# Substitutions in a minibinder against a bacterial GIY-YIG domain-containing protein

Target sequence: MNIKNREKEIEEIVNGVFKIIDKDNIDEIKYDVISRGCPHEPKGLPKNKMGIYMFIYGDRFLKIGRVGNKSNARFVSQHYNPNSSKSNLAKSILKDEDMKDFNLDEKSVGKWIKDECFRIDILVDDSLGIRALSVIESILQYKYKPIYEGFKSQR

Starting minibinder: NKEEEELEKKLFKELLKEAGPFMMKIFKRNGGGDEEEEEKEFRKFVEKKRDKYDKEIEEERKQ

All structures and binding outcomes here were computed, and none was measured.

## The target's Ile20 and Tyr142 patches

Step 1 combined G20I, M23F, F42W and E47W. The binder's Gly20 grazed the target's Ile20, Met23 lay against Ile20, Ile21 and Val135, Phe42 against Val135 and Ser138, and Glu47 against Phe151. Placed in the baseline, these substitutions shifted predicted binding very unfavorably. No reliable pose emerged; four larger side chains may have crowded the interface.

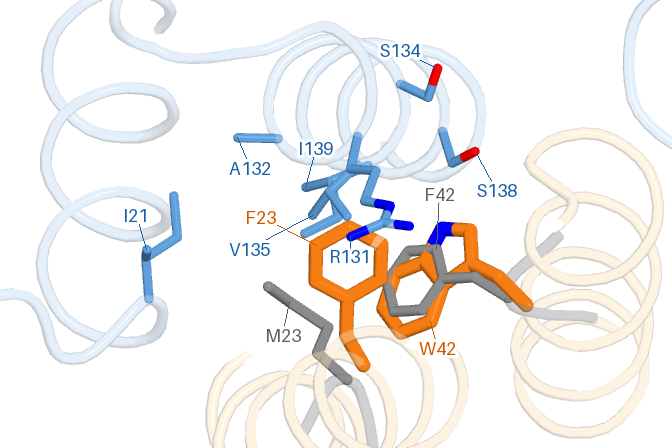
M23F and F42W overlaid on the earlier pose near target Ile21, Val135 and Ser138, with old side chains gray, new ones orange and target residues blue. The close-ups each come from a single predicted structure, whose polar contacts are dashed; the text follows the consensus of the predictions, so the two can differ.

Step 2 made E39R, R50E and D54E. The binder's Glu39 and Asp54 formed salt bridges with the target's Arg66 and Lys145, respectively, while Arg50 touched Tyr142, Lys145 and Gln154. Against the baseline, computed binding was judged worse. The pose was uncertain, but Arg39 plausibly replaced an attraction with repulsion.

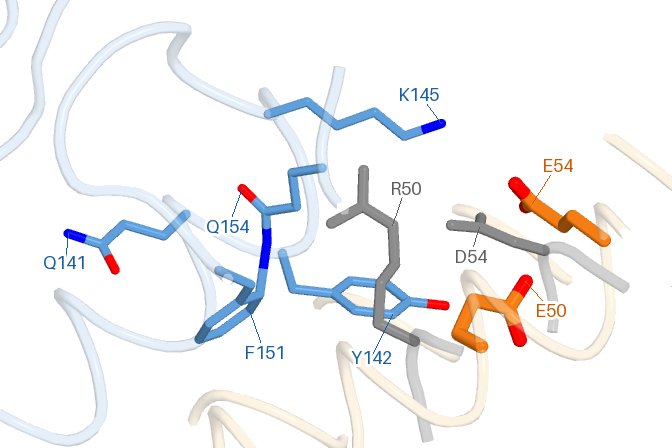
R50E and D54E overlaid on the earlier pose near target Tyr142 and Lys145.

Step 3 tried A19R, M23Q and R50E. The binder's Ala19 brushed the target's Ile20, Met23 occupied the Ile20 patch, and Arg50 leaned on Tyr142. Predicted affinity was greatly reduced, with no dependable pose. Polar groups beside the target's isoleucines may have been costly to bury.

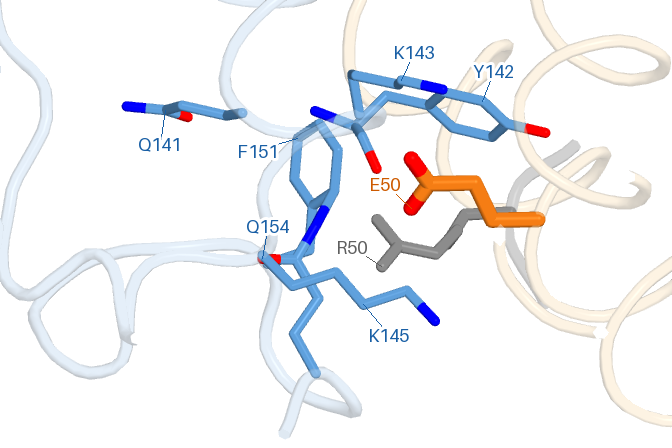
R50E overlaid on the earlier pose near target Tyr142, Lys145 and Phe151.

Step 4 introduced L11Q, G20A and R50F. The binder's Leu11 skimmed the target's Tyr142, Arg50 rested against it, and Gly20 grazed Ile20. Modelled association was disfavored relative to the baseline. Without a trustworthy pose, the cause remained unclear.

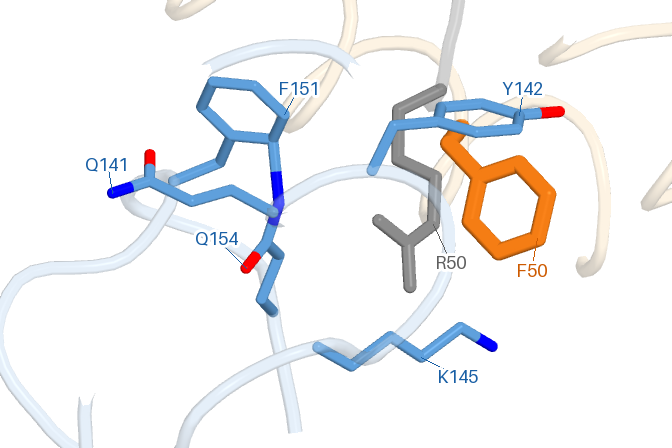
R50F overlaid on the earlier pose near target Tyr142 and Phe151.

Step 5 brought M23A, F27Y and E38K. The binder's Met23 covered the Ile20 patch, while Phe27 and Glu38 met the target's Arg131, the latter through a salt bridge. The predicted binding call was much weaker, and the pose unresolved. Alanine probably left a hydrophobic gap, and lysine may have repelled Arg131.

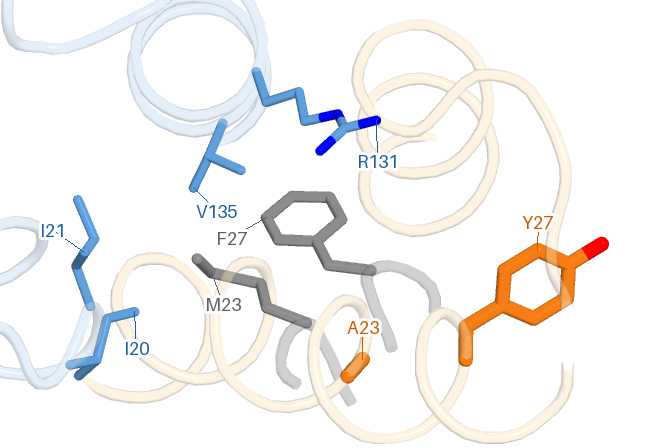
F27Y and M23A overlaid on the earlier pose near target Ile21, Arg131 and Val135.

Step 6 combined M23L, F27L, R43Y and E47D. The binder's Met23 and Phe27 touched the target's Val135 and Arg131, respectively; Arg43 hydrogen-bonded to Gln141 and the Gly150 backbone, and Glu47 to the Lys152 backbone. The set moved predicted binding sharply downward. No credible pose resulted, though the replacements may have been unable to keep those bonds.

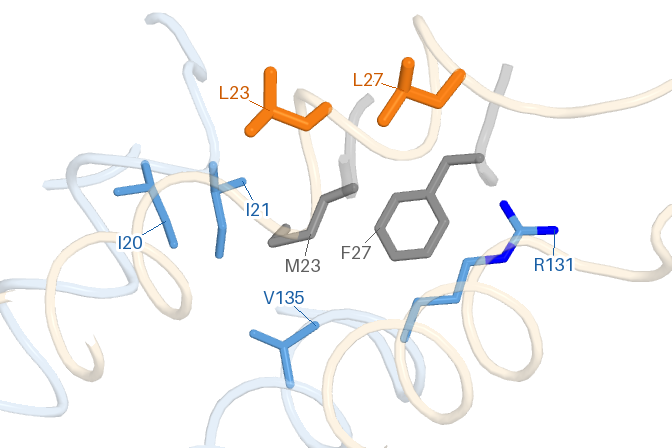
M23L and F27L overlaid on the earlier pose near target Ile21, Arg131 and Val135.

Step 7 made L16I, A19L, M23P and E38M. The binder's Leu16 contacted the target's Ile139, Ala19 and Met23 bordered Ile20, and Glu38 paired with Arg131. Computed binding was judged far worse, without a settled pose. Proline likely distorted the first helix, and methionine could not form the salt bridge.

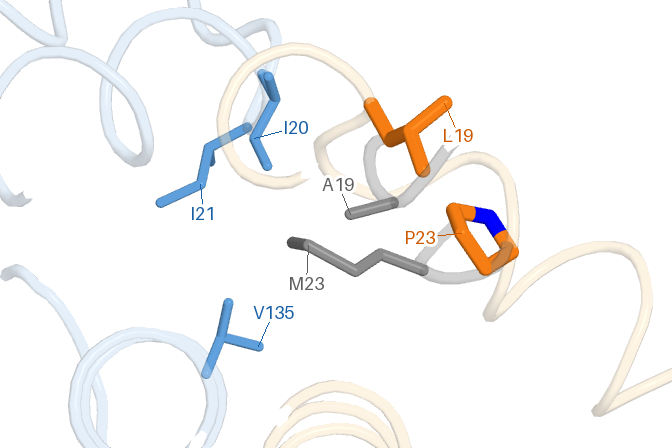
M23P and A19L overlaid on the earlier pose near target Ile20, Ile21 and Val135.

## The rim from the target's Tyr142 to Ser153

Step 8 paired K9E with D51E. The binder's Lys9 had no stable target contact, and Asp51 hydrogen-bonded to the target's Ser153. Predicted affinity improved, and this became the baseline. Glu9 formed a salt bridge with the target's Lys143, the likeliest benefit, since Glu51 only grazed Ser153. The binder's Asp54 took up a hydrogen bond to that serine and lost its bridge to Lys145.

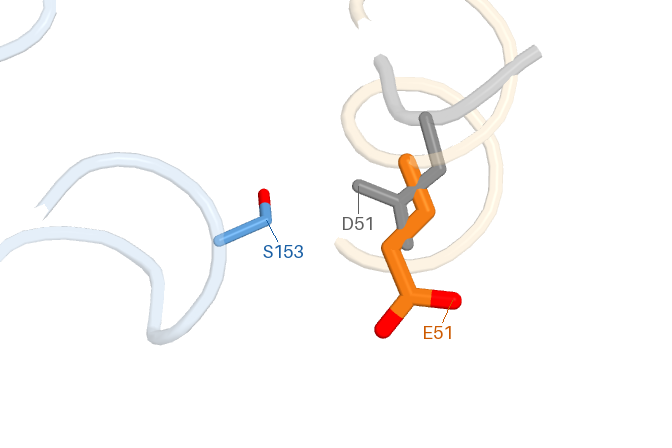
D51E beside target Ser153.

Step 9 tried L15F and R50F. The binder's Leu15 touched the target's Tyr142; Arg50 bonded to the Tyr142 backbone and lay against Phe151 and the like-charged Lys145. Modelled association was favored over the baseline, and both substitutions were kept. Phe15 reached Ile139 as well as Tyr142, while Phe50 contacted Tyr142, Lys145 and Phe151. Added nonpolar contact and relieved repulsion probably outweighed losses such as the binder's Glu38 bridge to Arg131. Thus R50F alone may not have explained step 4.

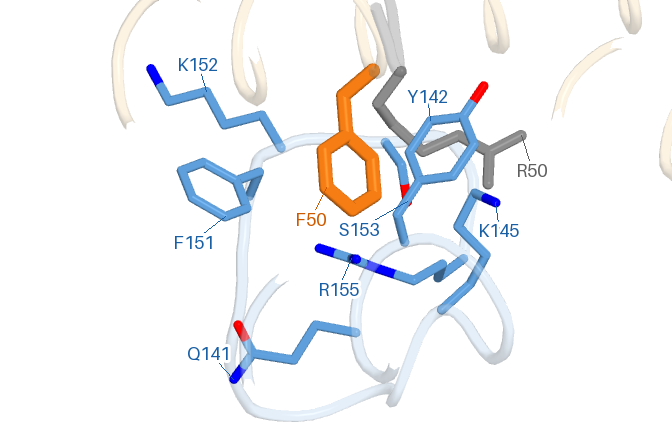
R50F among target Tyr142, Lys145 and Phe151.

Step 10 introduced L11Q, E39D and E47R. The binder's Leu11 skimmed the target's Tyr142, Glu39 now paired with Arg131, and Glu47 touched Phe151. The predicted binding call was far weaker. No reliable pose was available to explain it, although L11Q had also featured in step 4.

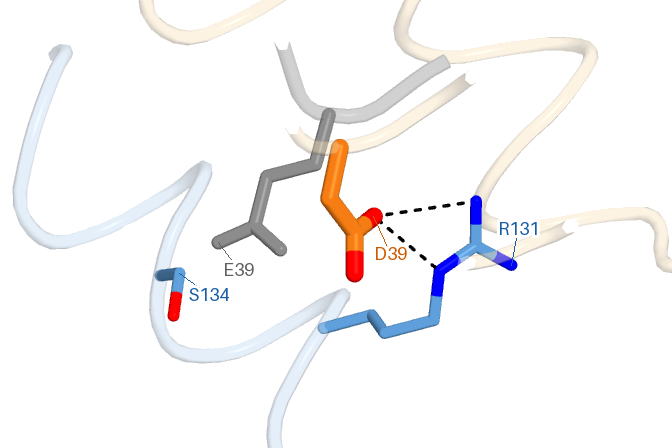
E39D near target Arg131 and Ser134.

Step 11 made R43E and E47Q, where both binder residues rested on the target's Phe151. In the baseline, the pair shifted predicted binding very unfavorably and left the pose uncertain. Glutamate perhaps suited the aromatic ring less well than the long, cationic arginine.

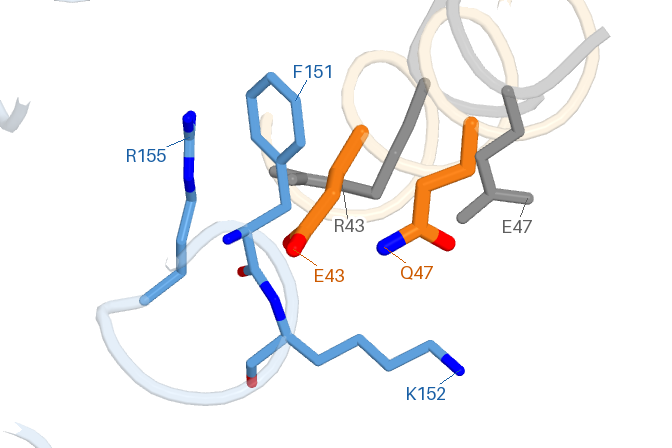
R43E and E47Q near target Phe151, Lys152 and Arg155.

Step 12 combined Y53L and D54L. The binder's Tyr53 lay against the target's Tyr142 and Lys145, and Asp54 touched Ser153 and bonded to the Gln154 backbone. Computed binding was judged much worse, with no dependable pose. Leucine side chains offer no hydrogen bonds, which this rim may have needed.

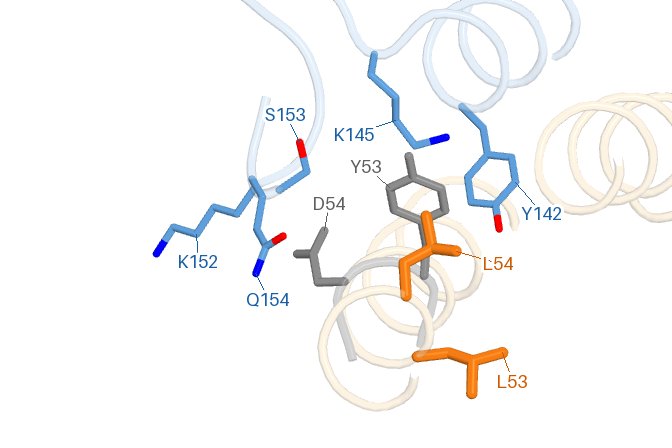
Y53L and D54L overlaid on the earlier pose near target Tyr142, Lys145 and Gln154.

## The target's Arg131 and the neighboring surfaces

Step 13 brought M24E, E39D and Y53D. The binder's Met24 touched the target's Ile21, Glu39 paired with Arg131, and Tyr53 contacted Tyr142 and Lys145. Predicted affinity improved, and all three were carried forward. Glu24 only brushed Ile20, Asp39 kept the salt bridge, and Asp53 hydrogen-bonded to Tyr142. The binder also regained links from Glu38 to Arg131, Arg43 to Gln141 and Asp54 to Lys145. This richer polar network may have compensated for some lost packing.

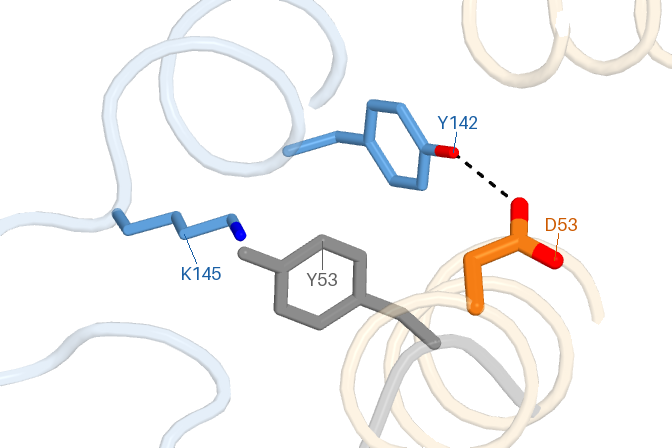
Y53D beside target Tyr142 and Lys145.

Step 14 tried I26V, G33E, E47R and D54Q. The binder's Ile26 contacted the target's Arg131 and Val135, Gly33 in the loop had no steady partner, Glu47 touched Phe151, and Asp54 paired with Lys145. Modelled association was favored, making this the baseline. Val26 met Arg131 and Ala132, and the binder's Phe22 reached Val135, perhaps reflecting a closer fit. Glu33 stayed unengaged, Arg47 lay on Phe151, and Gln54 hydrogen-bonded to Lys145. With E39D and E47R both accommodated, suspicion for step 10 leaned toward L11Q, though the background had changed.

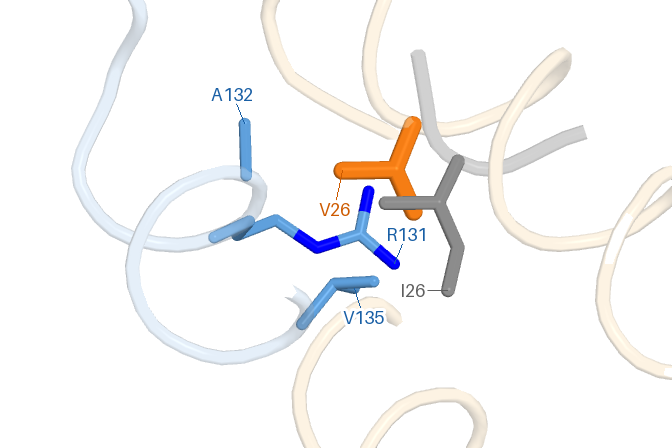
I26V among target Arg131, Ala132 and Val135.

Step 15 made L11Y, D39E, V46F and I57M. The binder's Leu11 and Ile57 grazed the target's Tyr142 and Lys145, respectively; Asp39 paired with Arg131, and Val46 touched Phe151. The predicted binding call was much weaker, with no credible pose. A ring at position 46 may have overfilled the space beside Phe151.

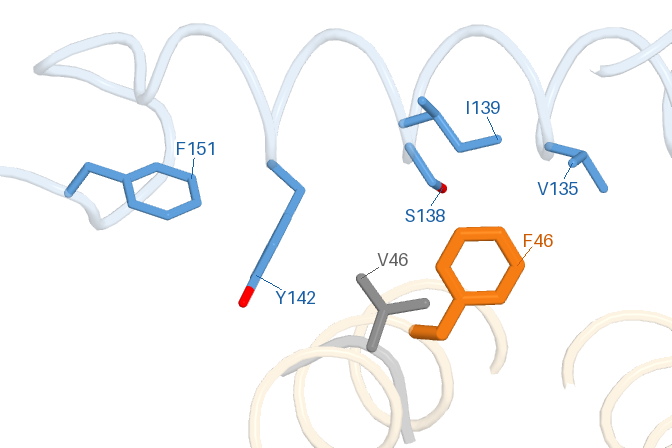
V46F near target Ser138, Tyr142 and Phe151.

Step 16 combined L11Q, M23I and V46A. The binder's Leu11 skimmed the target's Tyr142, Met23 spanned Val17, Ile20, Ile21 and Val135, and Val46 touched Phe151. Together they shifted predicted binding unfavorably. Gln11 and Ala46 kept those partners, but Ile23 reached only Ile20 and Ile21. The binder's Phe22 left Val135, and Glu35 moved from Arg131 to Gly68 and Lys70. Reduced hydrophobic coverage was a plausible cause.

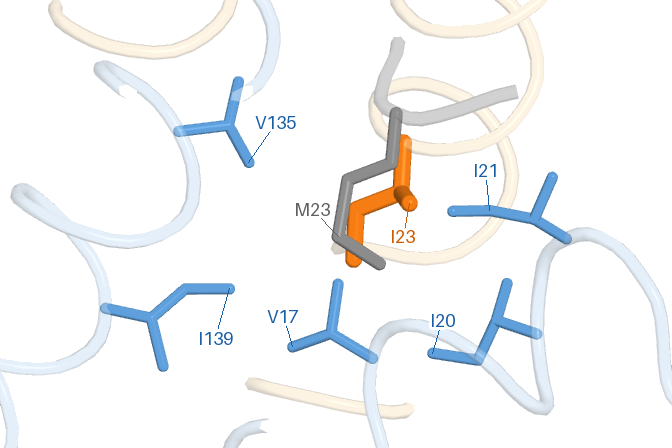
M23I near target Val17, Ile20, Ile21 and Val135.

Step 17 introduced L16R, F27Y, K28I and E35I. The binder's Leu16 contacted the target's Ile20 and Ile139, and Phe27 sat in a pocket including Val17, Phe18, Leu128 and Ile136. Lys28 and Glu35 formed salt bridges with Asp22 and Arg131, respectively. Computed binding was judged far worse, and the pose was unresolved. Placing a charge and a hydroxyl on hydrophobic surfaces while removing both bridges probably contributed.

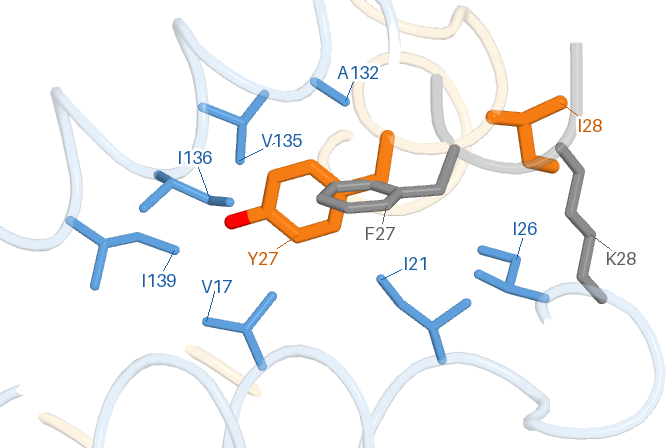
F27Y and K28I overlaid on the earlier pose near target Val17, Ile21, Ile26 and Ile136.

## The whole interface

The best design came from step 14, with a confidently modelled interface and far better predicted binding than the start. It carried K9E, L15F, M24E, I26V, G33E, E39D, E47R, R50F, D51E, Y53D and D54Q.

Final sequence: NKEEEELEEKLFKEFLKEAGPFMEKVFKRNGGEDEEEEDKEFRKFVRKKFEKDQKEIEEERKQ

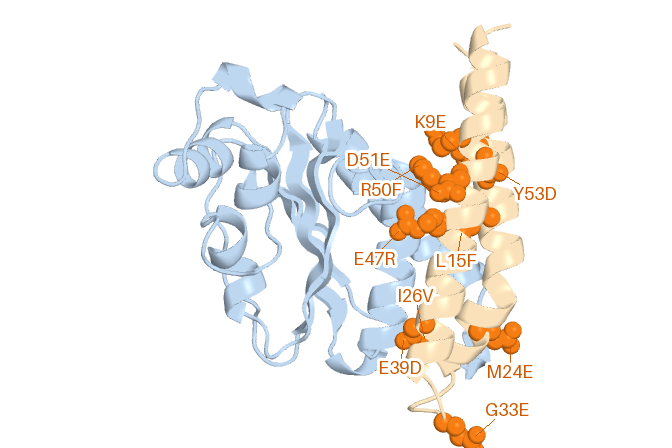
The final complex, with the target pale blue, the binder pale orange and side chains differing from the start as orange spheres.

No substitution was tested alone, so preferences at single positions remained inferences. The predictions favored a hydrophobic first-helix face on the binder: Phe12, Phe15 and Leu16 around the target's Ile139, flexible Met23 across Ile20, Ile21 and Val135, and Phe27 in the adjoining pocket. On the second helix, they favored Phe42 on the target's Val135, with Arg43, compact Val46, Arg47 and aromatic Phe50 around Phe151.

At the edges, they favored acidic binder residues at 35, 38 and 39 for the target's Arg131, at 9 for Lys143 and at 8 for Lys145. Binder Lys28 complemented the target's Asp22, and polar residues at 53 and 54 suited Tyr142 and Lys145. They disfavored combinations that replaced the binder's Met23 or Leu11, enlarged positions 42 or 46, put charge on the hydrophobic face, or removed acids facing the target's Arg131.